# Mutating a nanobody against a HalOD1 domain protein

The target was a HalOD1 output domain-containing protein from an unclassified Haladaptatus.

Target sequence: MHNSPPGQKGTPTRITPEEASSVVSAVVAAVTKDNGTKPETTLYEAIDPDALEDLYEHGRQKVTFEYADHKVTIHPDKTVVASKLST

Starting nanobody, numbered sequentially: QVQLVESGGGLVQPGGSLRLSCAASGSISNLIETGWYRQAPGEQRESVASMLGYSSTDYADSVKGRFTISRDNAKNTVALQMNSLKPEDTAVYYCHAWYVLRRGDEDYWGQGTQVTVSS

All structures and binding outcomes here were predicted by computation, and none was measured.

## Design 1: L31H and I32F

In the nanobody's CDR1, L31 made a backbone hydrogen bond to target S21, and I32 rested against target V28 and A29. When L31H and I32F were modeled, the complex was greatly destabilized. No reliable pose emerged. Phenylalanine may have been too bulky against the target helix, though L31H could also have been responsible.

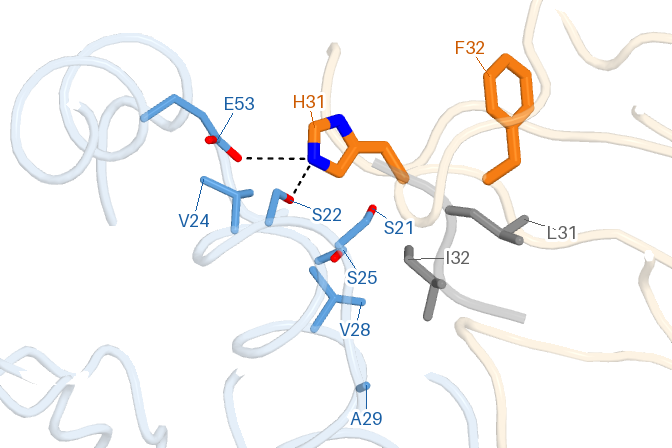
L31H and I32F near target S21, V28 and A29, with old side chains gray, new ones orange and target residues blue. These views use one predicted model apiece and draw its polar contacts as dashes; the text follows the consensus of the predictions, so the two can differ.

## Design 2: I32Y and D58L

Tyrosine replaced I32, beside target V28 and A29, while leucine replaced CDR2's D58, which had no steady contact. The pair sharply weakened predicted binding. The nanobody could not be placed confidently, again suggesting little room for a ring at position 32.

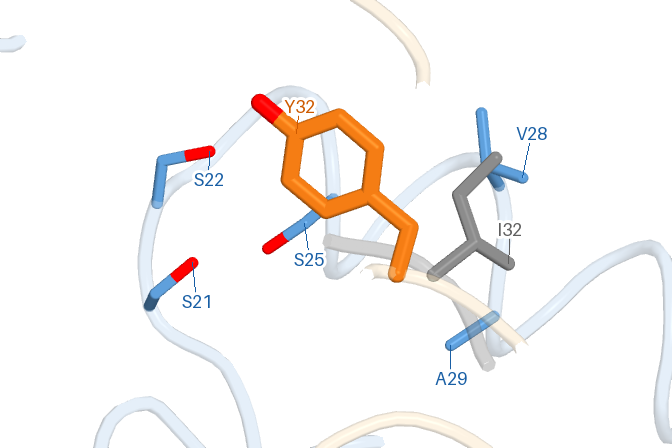
I32Y near target S25, V28 and A29.

## Design 3: L52Y and S56Y

In CDR2, L52 lay against target A29, T32 and K33, and S56 grazed that lysine. Both became tyrosine. Between this variant and the running best, still the starting nanobody, the latter was by far the better predicted binder. The variant's pose was uncertain, perhaps because two rings crowded the helix.

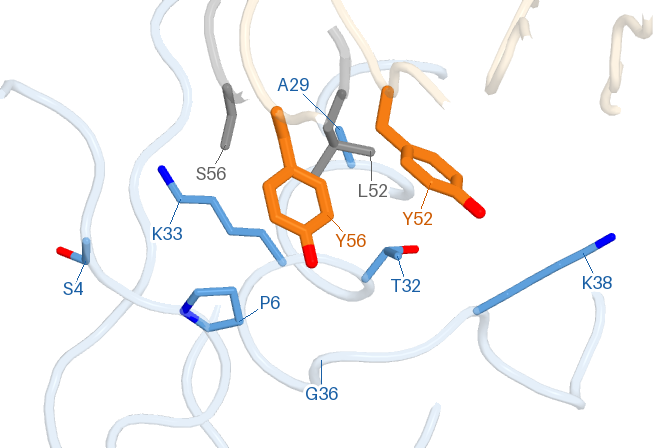
L52Y and S56Y near target A29, T32 and K33.

## Design 4: I32V and Y54L

Valine replaced I32, against target V28 and A29. Leucine replaced CDR2's Y54, which lay along target E19, A20 and S21 and shared a backbone hydrogen bond with E19. In the model, the complex was greatly stabilized, and this became the running best.

V32 kept both helix contacts and added target S25, while L54 preserved the tyrosine's contacts. Binder I28 and N30 gained backbone hydrogen bonds to target S21, although binder S55 lost its bond to target E19. Smaller hydrophobic side chains may have let the loops settle closer, but neither mutation was tested alone.

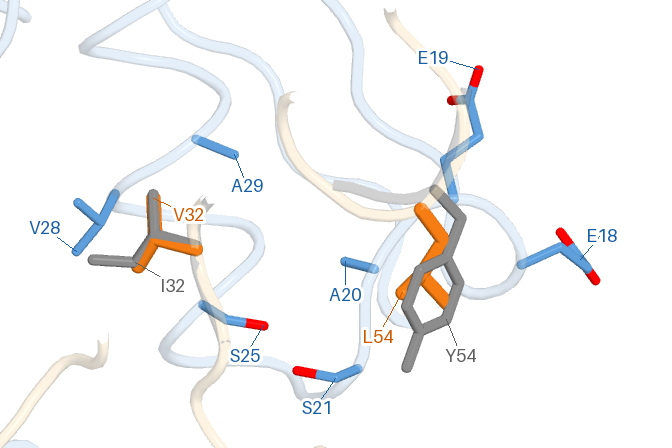
I32V and Y54L near target E19, S21, S25 and V28.

## Design 5: L54Y and W98Y

L54, along target E19 to S21, reverted to tyrosine. CDR3's W98, which touched target V28, T32 and K38, also became tyrosine. Together they greatly weakened predicted binding. Y54 kept the leucine's contacts, but Y98 reached only target K38, and binder I28 let go of target S21. The smaller ring at 98 probably could not span tryptophan's patch.

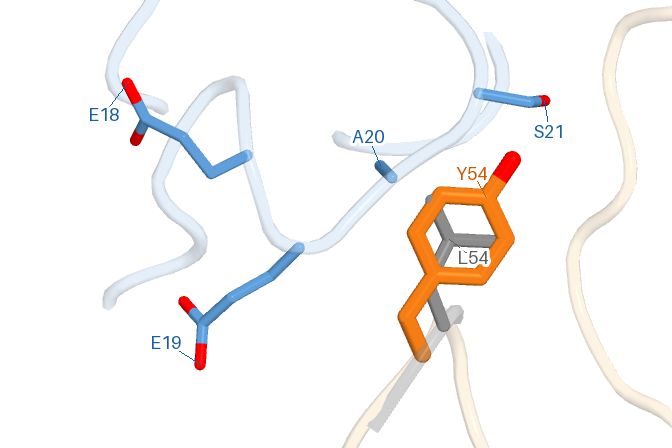
L54Y near target E19, A20 and S21.

## Design 6: V32I and V100S

V32, against target S25, V28 and A29, returned to isoleucine. Serine replaced CDR3's V100, which touched target V24, V28 and L43. Of the two designs, the running best was predicted to bind far better. The variant had no dependable pose. Serine would cover that hydrophobic patch poorly, and isoleucine may have added crowding.

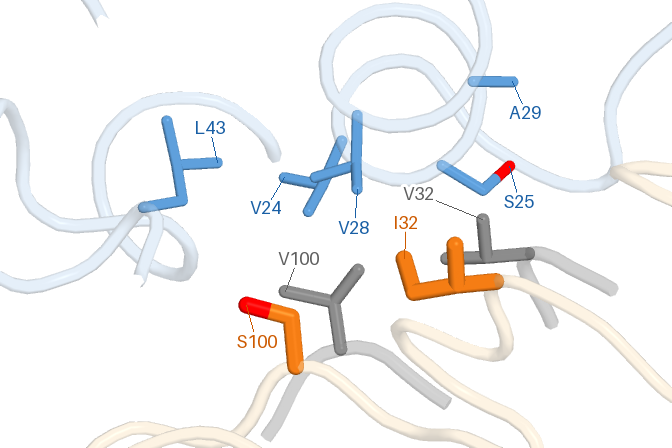
V32I and V100S near target V24, V28, A29 and L43.

## Design 7: V32R and V100T

The same two binder valines, both touching target V28, became arginine and threonine. When this pair was modeled, the complex was strongly destabilized. No convincing pose was found, plausibly because burying a charge and a hydroxyl against nonpolar surface is costly.

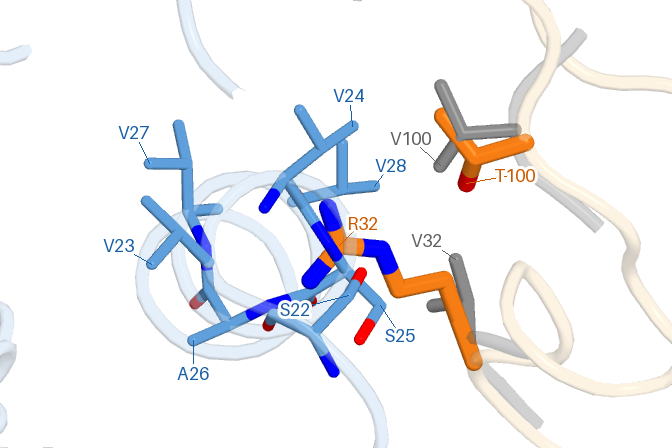
V32R and V100T, laid onto the earlier design's pose, near target V24, S25 and V28.

## Design 8: N30D and L54W

CDR1's N30, hydrogen-bonded to target S21 and S22, became aspartate, and L54, along target E19 to S21, became tryptophan. Predicted binding fell steeply. W54 added a hydrogen bond to the target's A20 backbone, but D30 made only glancing contacts. Aspartate lacks asparagine's side-chain hydrogen donor, and the lost bonds may have outweighed gains elsewhere.

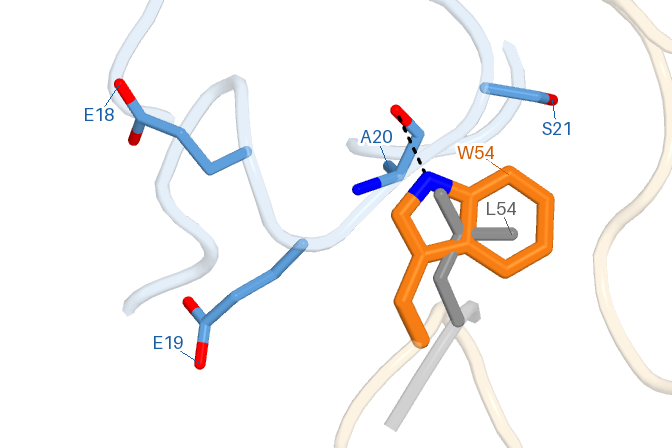
L54W near target E19, A20 and S21.

## Design 9: G53Y and L101W

Tyrosine replaced CDR2's G53, which brushed target E19, and tryptophan replaced CDR3's L101, which had no lasting contact. The better predicted binder, by a wide margin, was the running best. With no trustworthy pose for the variant, contacts could not explain why.

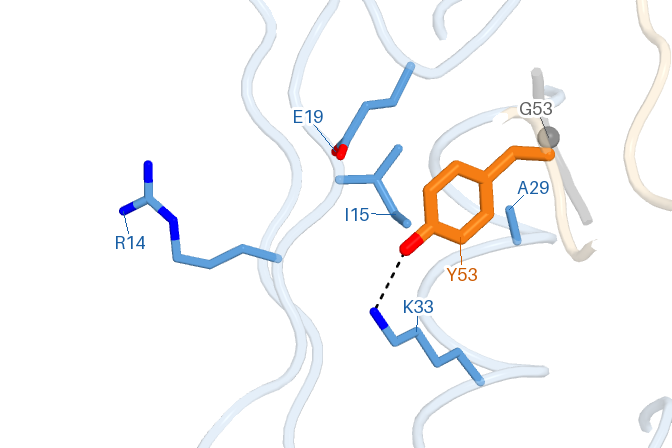
G53Y near target R14, I15 and E19.

## Design 10: S29L and G53Y

CDR1's S29, which grazed target S21, became leucine, and G53, near target E19, again became tyrosine. The modeled complex was much less stable. Y53 lay against target E19, A20 and S21, and L29 made only slight contacts. Meanwhile binder I28, L54 and V100 lost their packing against target S21, A20 and L43, respectively. The ring may have won its contacts by displacing the loops.

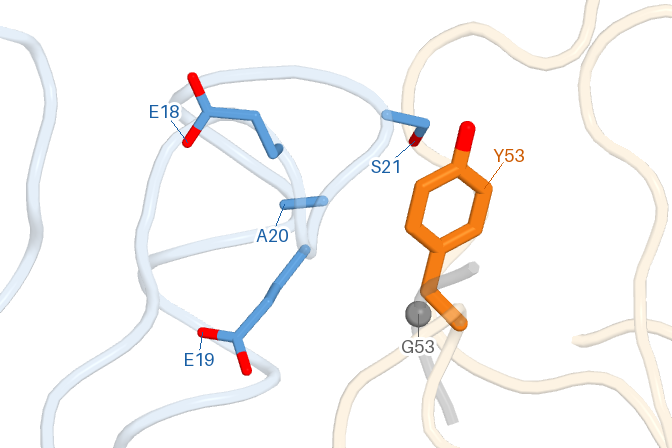
G53Y near target E19, A20 and S21.

## Design 11: L54Y and V100R

L54, beside target E19 to S21, became tyrosine, and V100, against target V24, V28 and L43, became arginine. These mutations severely weakened predicted binding. The pose was unresolved. A long, charged side chain probably suited the hydrophobic patch badly, though the tyrosine may have contributed.

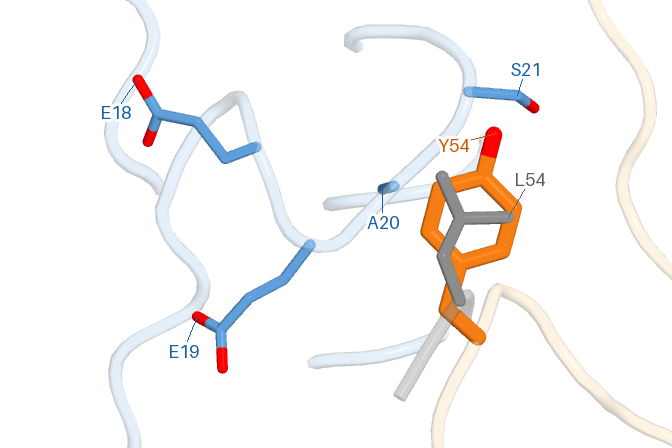
L54Y near target E19, A20 and S21.

## Design 12: V32Y and S56E

Tyrosine replaced V32, against target S25, V28 and A29, and glutamate replaced S56, at the edge of target K33. Of the variant and the running best, prediction heavily favored the running best. No reliable pose formed, as with the earlier rings at 32, so any benefit from glutamate near the lysine may have been hidden.

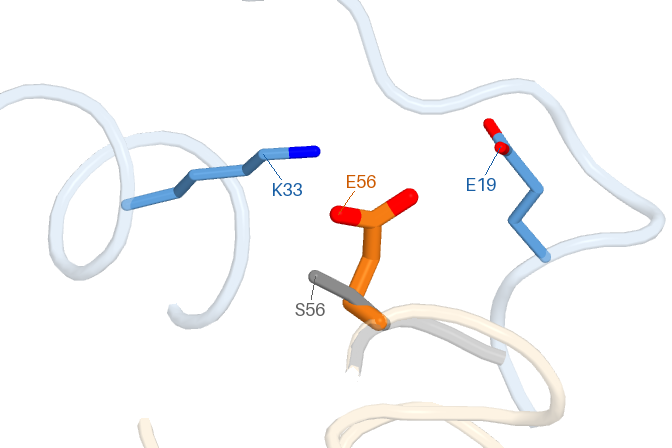
S56E, laid onto the earlier design's pose, near target E19 and K33.

## Design 13: S56D and L101R

S56, just touching target K33, became aspartate, and L101, without a steady partner, became arginine. When both were modeled, the complex was stabilized, making this the running best.

D56 packed against target K33 and formed a salt bridge with it. R101 only brushed target P49, and binder V100 lost contact with target L43. The new charge pair was the likeliest explanation, although arginine near the target's acidic D48 and D50 might also have helped.

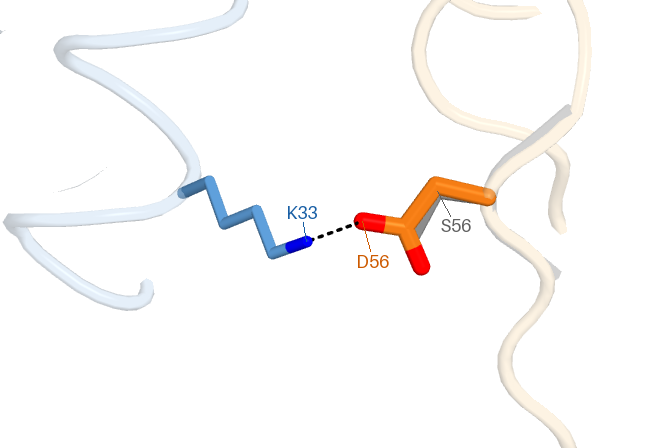
S56D near target K33.

## Design 14: N30S and D105H

Serine replaced N30, which hydrogen-bonded to target S22. Histidine replaced CDR3's D105, which by now formed a salt bridge with target K38. The pair weakened predicted binding. S30 merely skimmed the target, and H105 touched the lysine without a salt bridge. Either lost polar interaction could account for the decline.

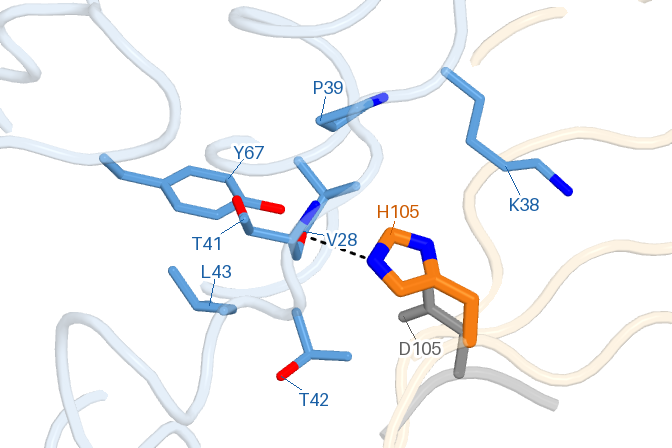
D105H near target K38, P39 and T42.

## Design 15: L54W and D107E

L54, along target E19 to S21, became tryptophan, and CDR3's D107, salt-bridged to target K38, became glutamate. Neither design was clearly the better predicted binder, so the running best stayed. E107 kept the bridge, and W54 again bonded to the target's A20 backbone. This apparent tolerance of tryptophan suggested that N30D had been the main problem in design 8.

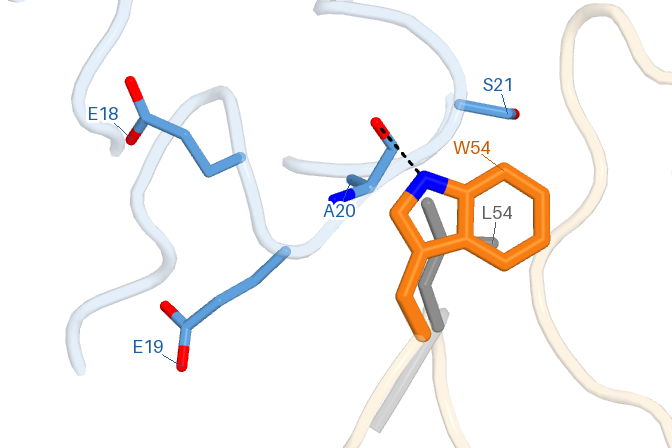
L54W near target E19, A20 and S21.

## Design 16: R102K and G104H

In CDR3, lysine replaced R102, which formed salt bridges with target D48 and D50, and histidine replaced G104, which grazed target T42. The modeled complex was about as stable as before, and the running best was retained. K102 lost the bridge to target D50 but kept the other and leaned on target Y44, to which binder R103 gained a hydrogen bond. H104 found no steady partner. Gains and losses probably canceled.

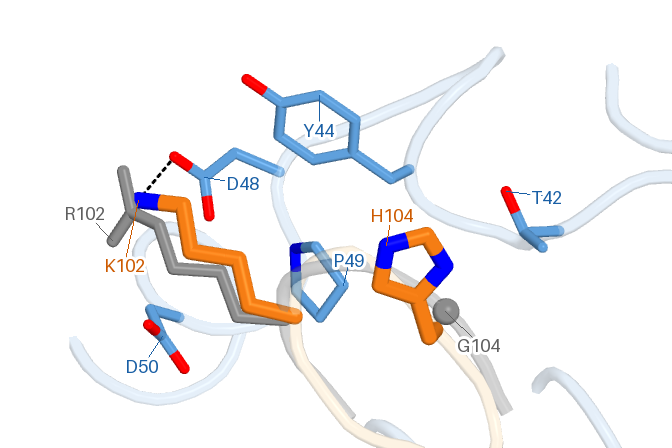
R102K and G104H near target T42, Y44, D48 and D50.

## Design 17: D56R and V100I

D56, paired with target K33, became arginine, and V100, now against target V24, S25 and V28, became isoleucine. The mutations weakened predicted binding. R56 left the lysine for target R14, I15 and a salt bridge with E19. Binder I100 lost target S25, and binder L52 lost target T32. The new contacts apparently did not make up for a looser fit along the helix.

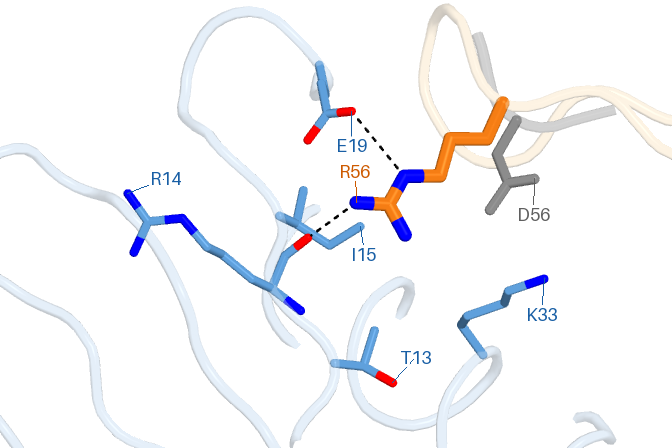
D56R near target R14, I15, E19 and K33.

## The final design: I32V, Y54L, S56D and L101R

Design 13 was the best overall, with a confidently modeled interface and far better predicted binding than the starting nanobody.

Final sequence: QVQLVESGGGLVQPGGSLRLSCAASGSISNLVETGWYRQAPGEQRESVASMLGLSDTDYADSVKGRFTISRDNAKNTVALQMNSLKPEDTAVYYCHAWYVRRRGDEDYWGQGTQVTVSS

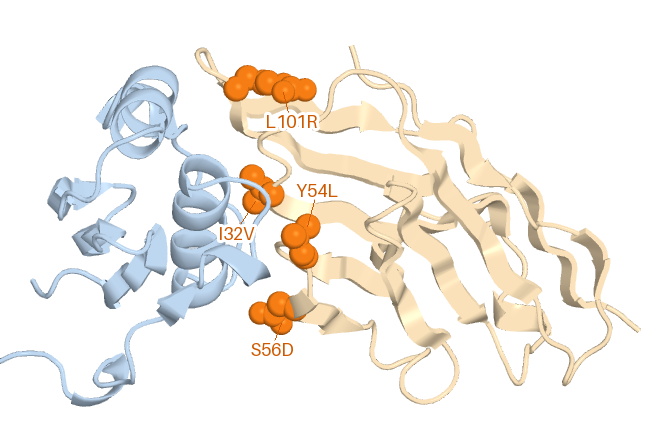
The final complex, with the target pale blue, the binder pale orange and side chains that differ from the start as orange spheres.

## What this target wants from a binder

The predictions favored a closely fitted hydrophobic center, with binder V32, L52, W98 and V100 covering the target helix from V24 to K33. Along target E19 to S21, they favored leucine at binder position 54, with tryptophan apparently tolerated. Beside it, they favored asparagine at 30 for its hydrogen bond to target S22.

Around that center, they favored complementary charges: an acid at binder position 56 for target K33, acids at 105 and 107 for target K38, and a base at 102 for target D48 and D50.

Designs fared worse with rings at binder positions 32, 52 or 53, polar or charged residues at 32 or 100, a smaller ring at 98, or no acid facing target K33. Because mutations always came in pairs, these preferences remain inferences, best supported where the same pattern recurred with different partners.